# Mutating a Minibinder Against an Ascorbate-Specific PTS EIIA Component

The target is the ascorbate-specific PTS system EIIA component from the Terrabacteria group.

Target sequence: MLESLIKKSLIRLGVEANNREEAIIKAATPLVEEGMIESRYIDAIIRSMNENGPYFVLLPSVALPHARPEEGALQNALGITCLTQPVVFGSQGNDPVKYIFTLSATNDGQHLESLANLSDLFEEPSFFEMLDKASDPQEVMDYLERNGEED

Starting binder sequence, the first baseline: MTDEEKNELLYKNLLKEKKEALKTKSFKEVIKEINELMQEKKDEALELLKENPEDWDTIIKKAYGVLKAIVRAKREVREYYKELAKANGLPSN

Predicted structure:
């Protein structure tokens, strides 16, 4: 479930970035530091975005950057990054991005399952209201524990 | 048709169909139908990825586009239902 993918160390609140590439690097860096992805996974995300466009901007303000499992996904994990100022990614209709959910999945089945579970979480306005008010990653973990029990 | 055009049509048709379905089906039943469609599309994408690993980028991009369309329609069905419930003096949550 989503709760098993998320740790306090992968949550960054109040992040500043001036463009989409910087935003992706900053959002993915905690996953490198925690051993969830290799640094080349970040390069793969950026390469894919440049080649395929920002198709992973799934909802207004919400992006789910990711790369192929074999390009450096070491463990199943999810990073949560909230930007102080929204950043334009070039999405038609969903720009600018404020929330980045960096997905590491070690296989395609896990990738698609995690995507589906995240889409359900994103239907809850209270989740984003919590993210906007939170000052401590523990608040995010607490929210997820409460809502994980009811689903 | 381009993938973008296909996804826009999917979104519009799904939204229209499920709004109409709310006249005769419960909200839970309509949402269940949308979730079943999402599951079908997830299973199709996974099968394509297994059979065509070199086309990973194309398949994933298409899967995200399809999911985006379904999620968009589902969210608007929920909002439509909330407005119906409110207009009829029912709880909206």

Every structure and binding effect described here was predicted by computation; none was measured in an experiment.

## D57→Q, Y64→Q, L67→V

All three mutations fell on helix 3 of the binder. In the baseline, D57 formed a salt bridge with the target's R68. Y64 packed on Y55, F56, H66 and L115 of the target and hydrogen-bonded to H66 and H111, while L67 packed on L58 and L115.

Predicted affinity decreased, and the baseline was kept. Q57 hydrogen-bonded to the target's S48 and Y55 instead of pairing with R68. Q64 kept a hydrogen bond to H66 but lost the one to H111 and the packing on Y55 and F56. V67 still reached L115 and added A116. A likely reason is that neutral glutamine could not replace the charge pairing of D57, though the three mutations were not separated.

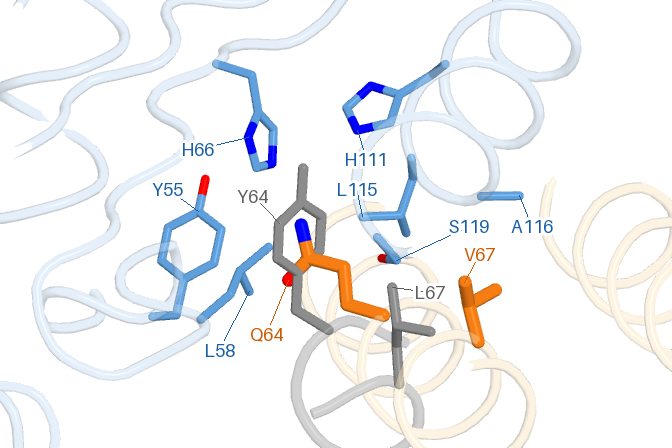
Close-up of Y64→Q and L67→V, with the old side chains in gray, the new ones in orange and target residues including Y55, H66, H111 and L115 in blue. In every panel, a dashed line is a polar contact in that particular model; some don't hold up in repeat predictions, and the text doesn't count them.

## L46→Y, D57→E, Y64→K

L46, on binder helix 2, packed on the target's D108, G109 and L112. The other two positions, on helix 3, were D57, paired with R68, and Y64, with its aromatic packing and two histidine hydrogen bonds.

This mutant was predicted to weaken binding greatly, so the baseline did not change. The model gave no reliable placement for the new side chains, so their contacts cannot be described. E57 kept the negative charge of D57, which means charge alone does not account for the result. Losing the tyrosine ring at position 64 may have contributed.

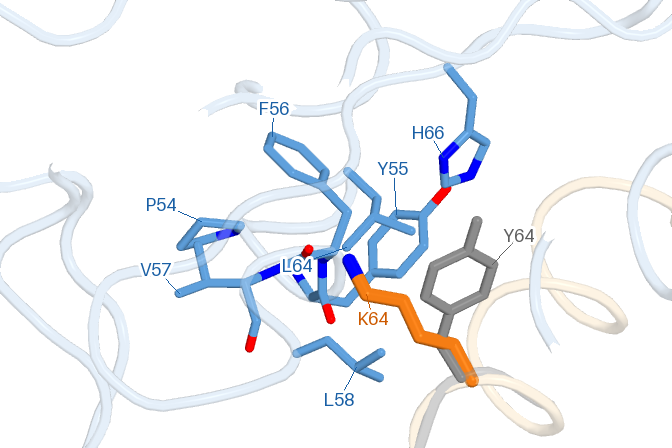
Close-up of Y64→K, laid onto the earlier design's pose, near the target's Y55, F56, L58 and H66.

## L46→F, K68→H

Here L46 was mutated again, along with K68 on helix 3, which packed on the target's L58.

Predicted affinity fell sharply, and the mutant was set aside. F46 nevertheless packed on the same three target residues as L46 had: D108, G109 and L112. H68 moved away from L58 to pack on L59 and E123, with a hydrogen bond to E123. Elsewhere, K61 of the binder lost its hydrogen bond to the backbone of the target's N52. The contacts at the mutated positions do not explain so large a drop.

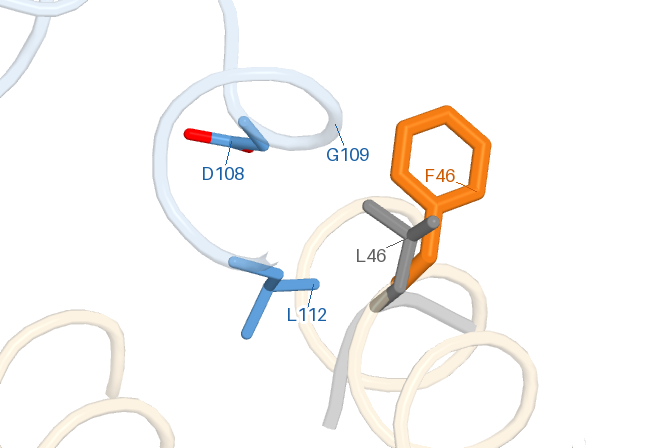
Close-up of L46→F beside the target's D108, G109 and L112.

## E54→R, D57→Y

E54 sat in the loop before helix 3 and made only marginal contact with the target's R68. D57, at the start of the helix, held the salt bridge to that same arginine.

The mutant was predicted to weaken binding, leaving the baseline in place. R54 remained marginal, now with a positive charge near the positive R68. Y57 packed on the target's S48 and Y55, and the whole binder shifted in its pose. The loss of negative charge facing R68 probably hurt, but the two mutations were made together.

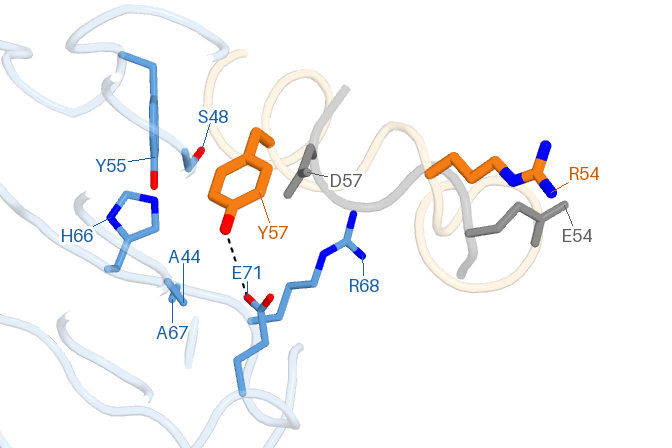
Close-up of E54→R and D57→Y near the target's S48, Y55 and R68.

## K42→E, Y64→D, L67→W

K42, on helix 2, packed on the target's L112. Y64 and L67 were the helix 3 residues that packed against L115 together, Y64 also reaching the two histidines.

Predicted affinity decreased by a large margin, and the baseline stood. W67 gained contacts, packing on L58, L59, L115, S119 and F122 of the target and hydrogen-bonding to the backbone of L115. E42 packed on L112 and A116. D64, however, kept only packing on L58 and a hydrogen bond to H66. The small, charged aspartate probably could not replace the tyrosine's broad aromatic surface, whatever the tryptophan added.

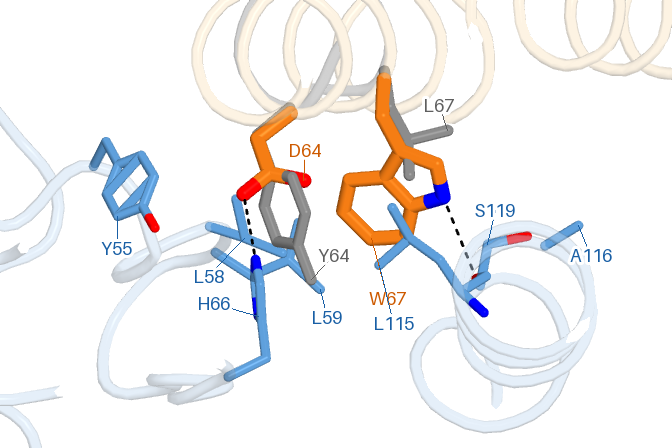
Close-up of Y64→D and L67→W with the target's H66, L58, L59, L115 and S119.

## E54→Q, Y64→H

This mutant paired the marginal loop position E54 with another replacement for Y64.

Binding was predicted to weaken strongly, so neither mutation was carried forward. Q54 touched R68 as slightly as E54 had. H64 was still aromatic and preserved much of the old contact: packing on the target's Y55, H66 and L115, and a hydrogen bond to H66. It lost the packing on F56 and the hydrogen bond to H111. Since position 54 changed so little, the smaller ring at 64 is the likelier cause, though this was not isolated.

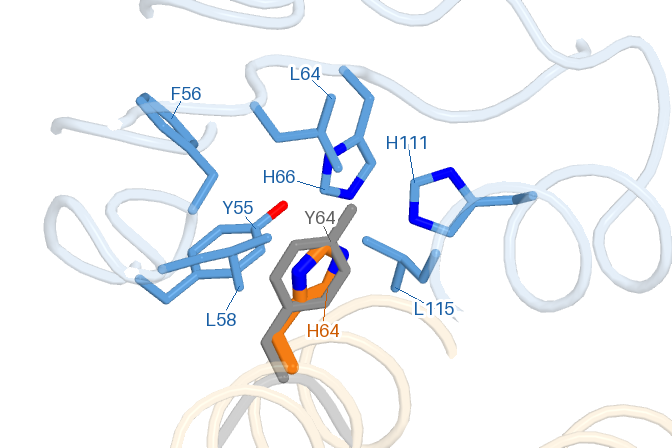
Close-up of Y64→H near the target's Y55, F56, H66, H111 and L115.

## K42→R, Y64→I, L67→E

The same three positions as in the K42→E mutant were changed to a different set of residues. Their baseline contacts were L112 for K42, L58 and L115 for L67, and the wide aromatic and histidine contacts of Y64.

Predicted affinity fell far below the baseline, which was retained. R42 packed on the target's A116 rather than L112. I64 packed only on Y55, with no hydrogen bonds. E67 swapped its leucine packing for a hydrogen bond to S119. Isoleucine is greasy but has no polar group, which plausibly explains the lost histidine contacts; the effect of E67 cannot be separated from it.

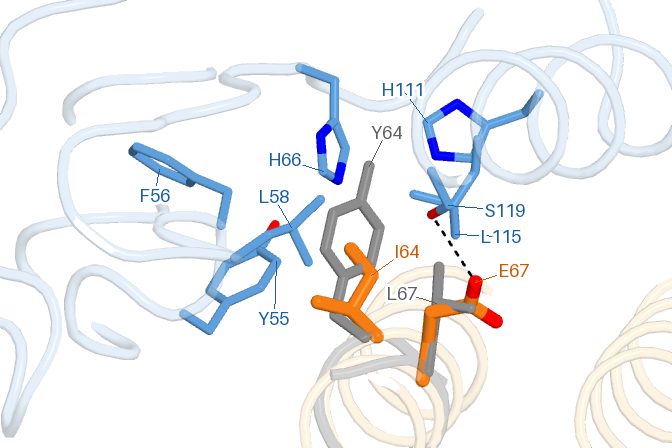
Close-up of Y64→I and L67→E with the target's Y55, H66, H111, L115 and S119.

## A45→F, W56→V

A45, on helix 2, scarcely met the target's L112. W56, on helix 3, packed on A67, R68, P69 and H111 and hydrogen-bonded to D108.

A large loss of affinity was predicted, and the baseline went on unchanged. Despite its size, F45 made no more of L112 than alanine had. V56 packed on R68 alone. Valine is much smaller than tryptophan and cannot hydrogen-bond through its side chain, so the loss at position 56 probably mattered most.

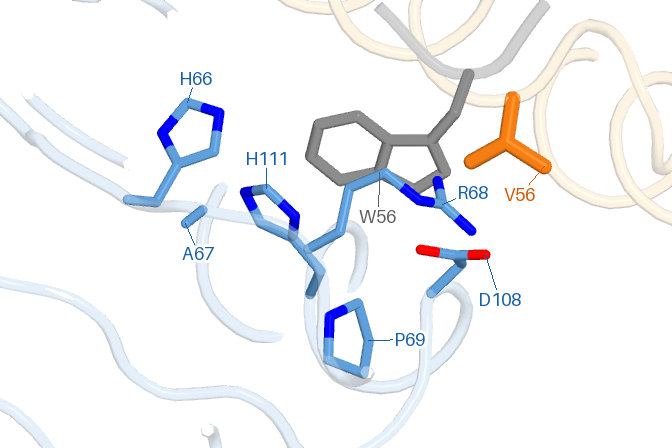
Close-up of W56→V near the target's A67, R68, P69, D108 and H111.

## K68→Y, K74→Y

Both lysines lay on helix 3. K68 packed on the target's L58, and K74 formed salt bridges with D120 and E123.

The mutant was predicted to bind much more weakly, and the baseline was kept. Y68 packed on L59, S119 and E123, with a hydrogen bond to E123, while Y74 just grazed D120. The pose shifted, and the binder's D57 lost its salt bridge with R68. Removing two positive charges near acidic target residues is a plausible reason, but the shift blurs the picture.

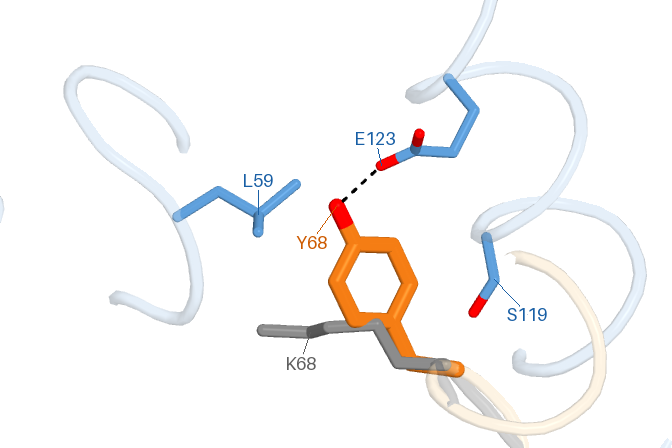
Close-up of K68→Y, with the old binder laid onto the new pose, near the target's L59, S119 and E123.

## I60→M, V71→L

I60, in the middle of helix 3, packed on the target's Y55, H66 and H111. V71, further along, packed on L59.

Predicted affinity increased, and this mutant became the baseline. M60 packed only on H111, so that position lost contact. L71 packed on L58, L59 and S119, and the binder's K68 gained a hydrogen bond to the backbone of Y55. The longer leucine probably filled its greasy surroundings better than valine, though the pair was not split here.

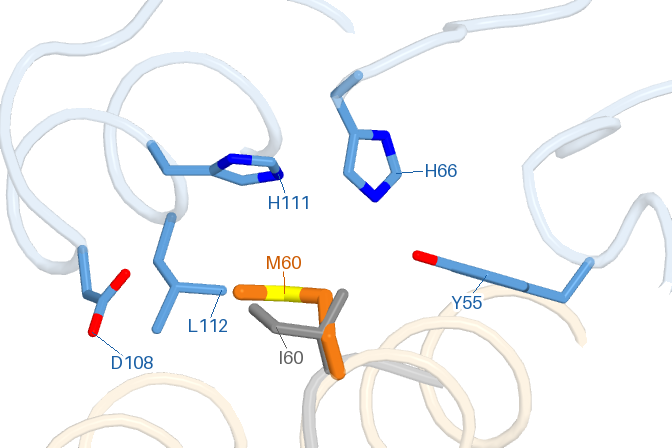
Close-up of I60→M near the target's Y55, H66 and H111.

## N35→R, K42→L, M60→I

Built on the new baseline, this mutant changed two helix 2 positions and returned position 60 to its starting residue. N35 lay at the margin of the target's D120, K42 packed on L112, and M60 packed on H111.

Binding was predicted to strengthen again, and all three mutations were carried forward, alongside L71. R35 packed on D120 and formed a salt bridge with it. L42 packed on A116, and I60 packed on Y55. The new pairing of opposite charges at D120 is a likely contributor, although no single mutation can take the credit.

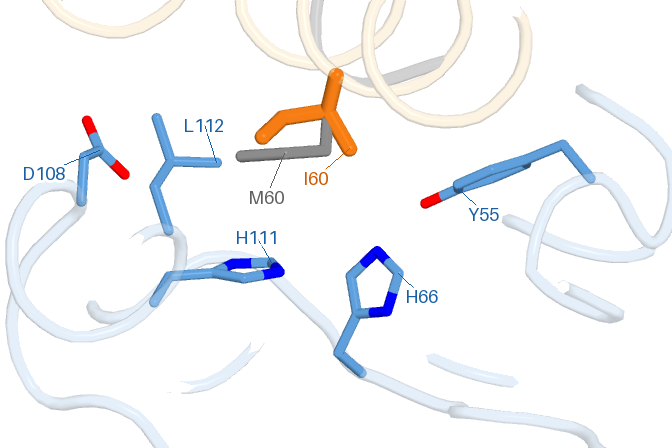
Close-up of M60→I near the target's Y55, H66 and H111.

## L49→G, L71→A, R75→S

L49, on helix 2, packed on the target's D108. On helix 3, L71 packed on L58, L59 and S119, and R75 packed on P60.

The mutant was predicted to weaken binding, so the baseline was unchanged. G49 and S75 had no steady contact with the target, and A71 only brushed L58 and L59. All three side chains became smaller, and the lost packing probably explains the decrease, without showing which position mattered most.

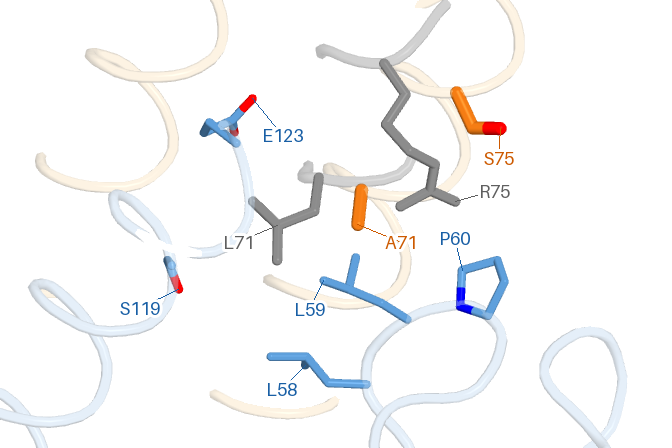
Close-up of L71→A and R75→S near the target's L58, L59, P60 and S119.

## A45→V, L67→A, K74→Y

A45 lay at the edge of L112, L67 packed on L58 and L115, and K74 packed on E123.

Predicted affinity was essentially unchanged, and the baseline was retained. V45 packed on L112, A67 kept only L115, and Y74 packed on E123 with a hydrogen bond to its backbone. The binder's R35 gained salt bridges with E123 and E124, while R78 lost its own with E123. Gains and losses may have balanced.

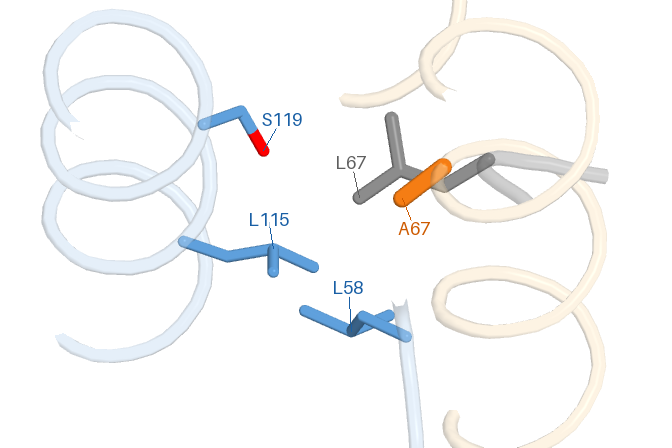
Close-up of L67→A near the target's L58, L115 and S119.

## L49→G, R78→P

L49 packed on D108 from helix 2, and R78 formed a salt bridge with E123 from helix 3.

Predicted affinity dropped steeply, and the baseline held. Neither G49 nor P78 made steady contact with the target. The salt bridge was gone, and proline commonly disrupts helices, so R78→P may have been costly twice over; L49→G could also have contributed.

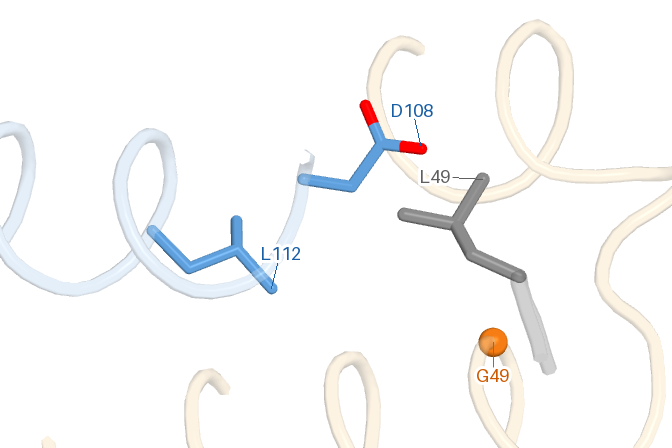
Close-up of L49→G near the target's D108 and L112.

## N52→S, R75→F

N52, in the loop after helix 2, had no steady target contact. R75 packed on the target's P60.

The mutant was predicted to bind about as well as the baseline, which was not replaced. S52 remained without steady contact, and F75 lost the packing on P60. That contact was probably worth little by itself.

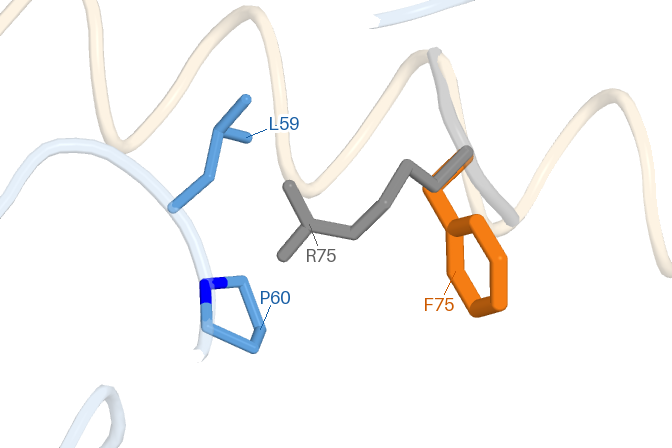
Close-up of R75→F near the target's L59 and P60.

## The best design

The best design was the mutant that introduced R35 and L42 and restored I60, on top of L71. It differs from the start by N35→R, K42→L and V71→L, and its predicted affinity is far higher.

Final binder sequence: MTDEEKNELLYKNLLKEKKEALKTKSFKEVIKEIRELMQEKLDEALELLKENPEDWDTIIKKAYGVLKAILRAKREVREYYKELAKANGLPSN

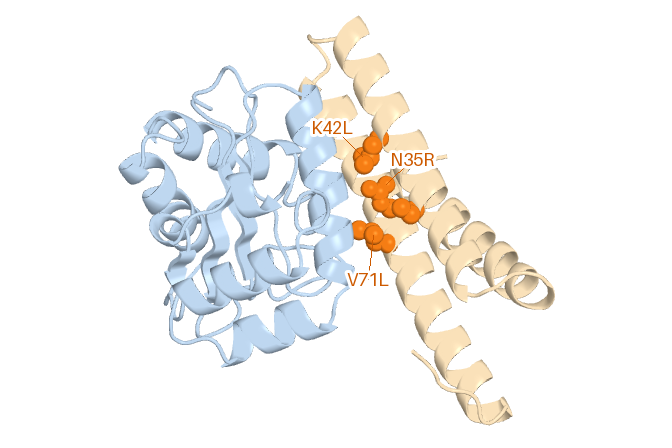
The whole final complex, with the target in pale blue, the binder in pale orange and the side chains that differ from the start as orange spheres.

## What this target wants from a binder

The predictions favor a large aromatic residue at the center of helix 3. Y64 packs on the target's Y55, F56, H66 and L115 and hydrogen-bonds to H66 and H111. Every replacement tried there came in a mutant predicted to be weaker, and even histidine did not keep the full set of contacts. W56 appears similarly valuable beside A67 to P69, D108 and H111, though valine was its only replacement and came with another mutation.

Charge should complement the target. Aspartate at 57 suits R68, and Q, E and Y there all came in weaker mutants. Positive residues suit the acidic patch of D120 and E123: R35 and R78 both form salt bridges there. K74 is less clear, since tyrosine appeared in one much weaker mutant and one that was about equal.

Leucine is favored at 46, where larger aromatic residues came with large predicted losses, and at 71, beside L58 and L59. At 42, leucine came with a gain, while glutamate and arginine came in weaker mutants. Positions 67 and 75 look more forgiving: alanine at 67 and phenylalanine at 75 each appeared without a predicted loss.

What to avoid, then, is shrinking the aromatic center, removing charges that face opposite charges, and placing proline within helix 3. More contacts are no guarantee either, as the W67 mutant showed. Because most mutations were tested in groups, these remain leanings of the predictions, not settled rules.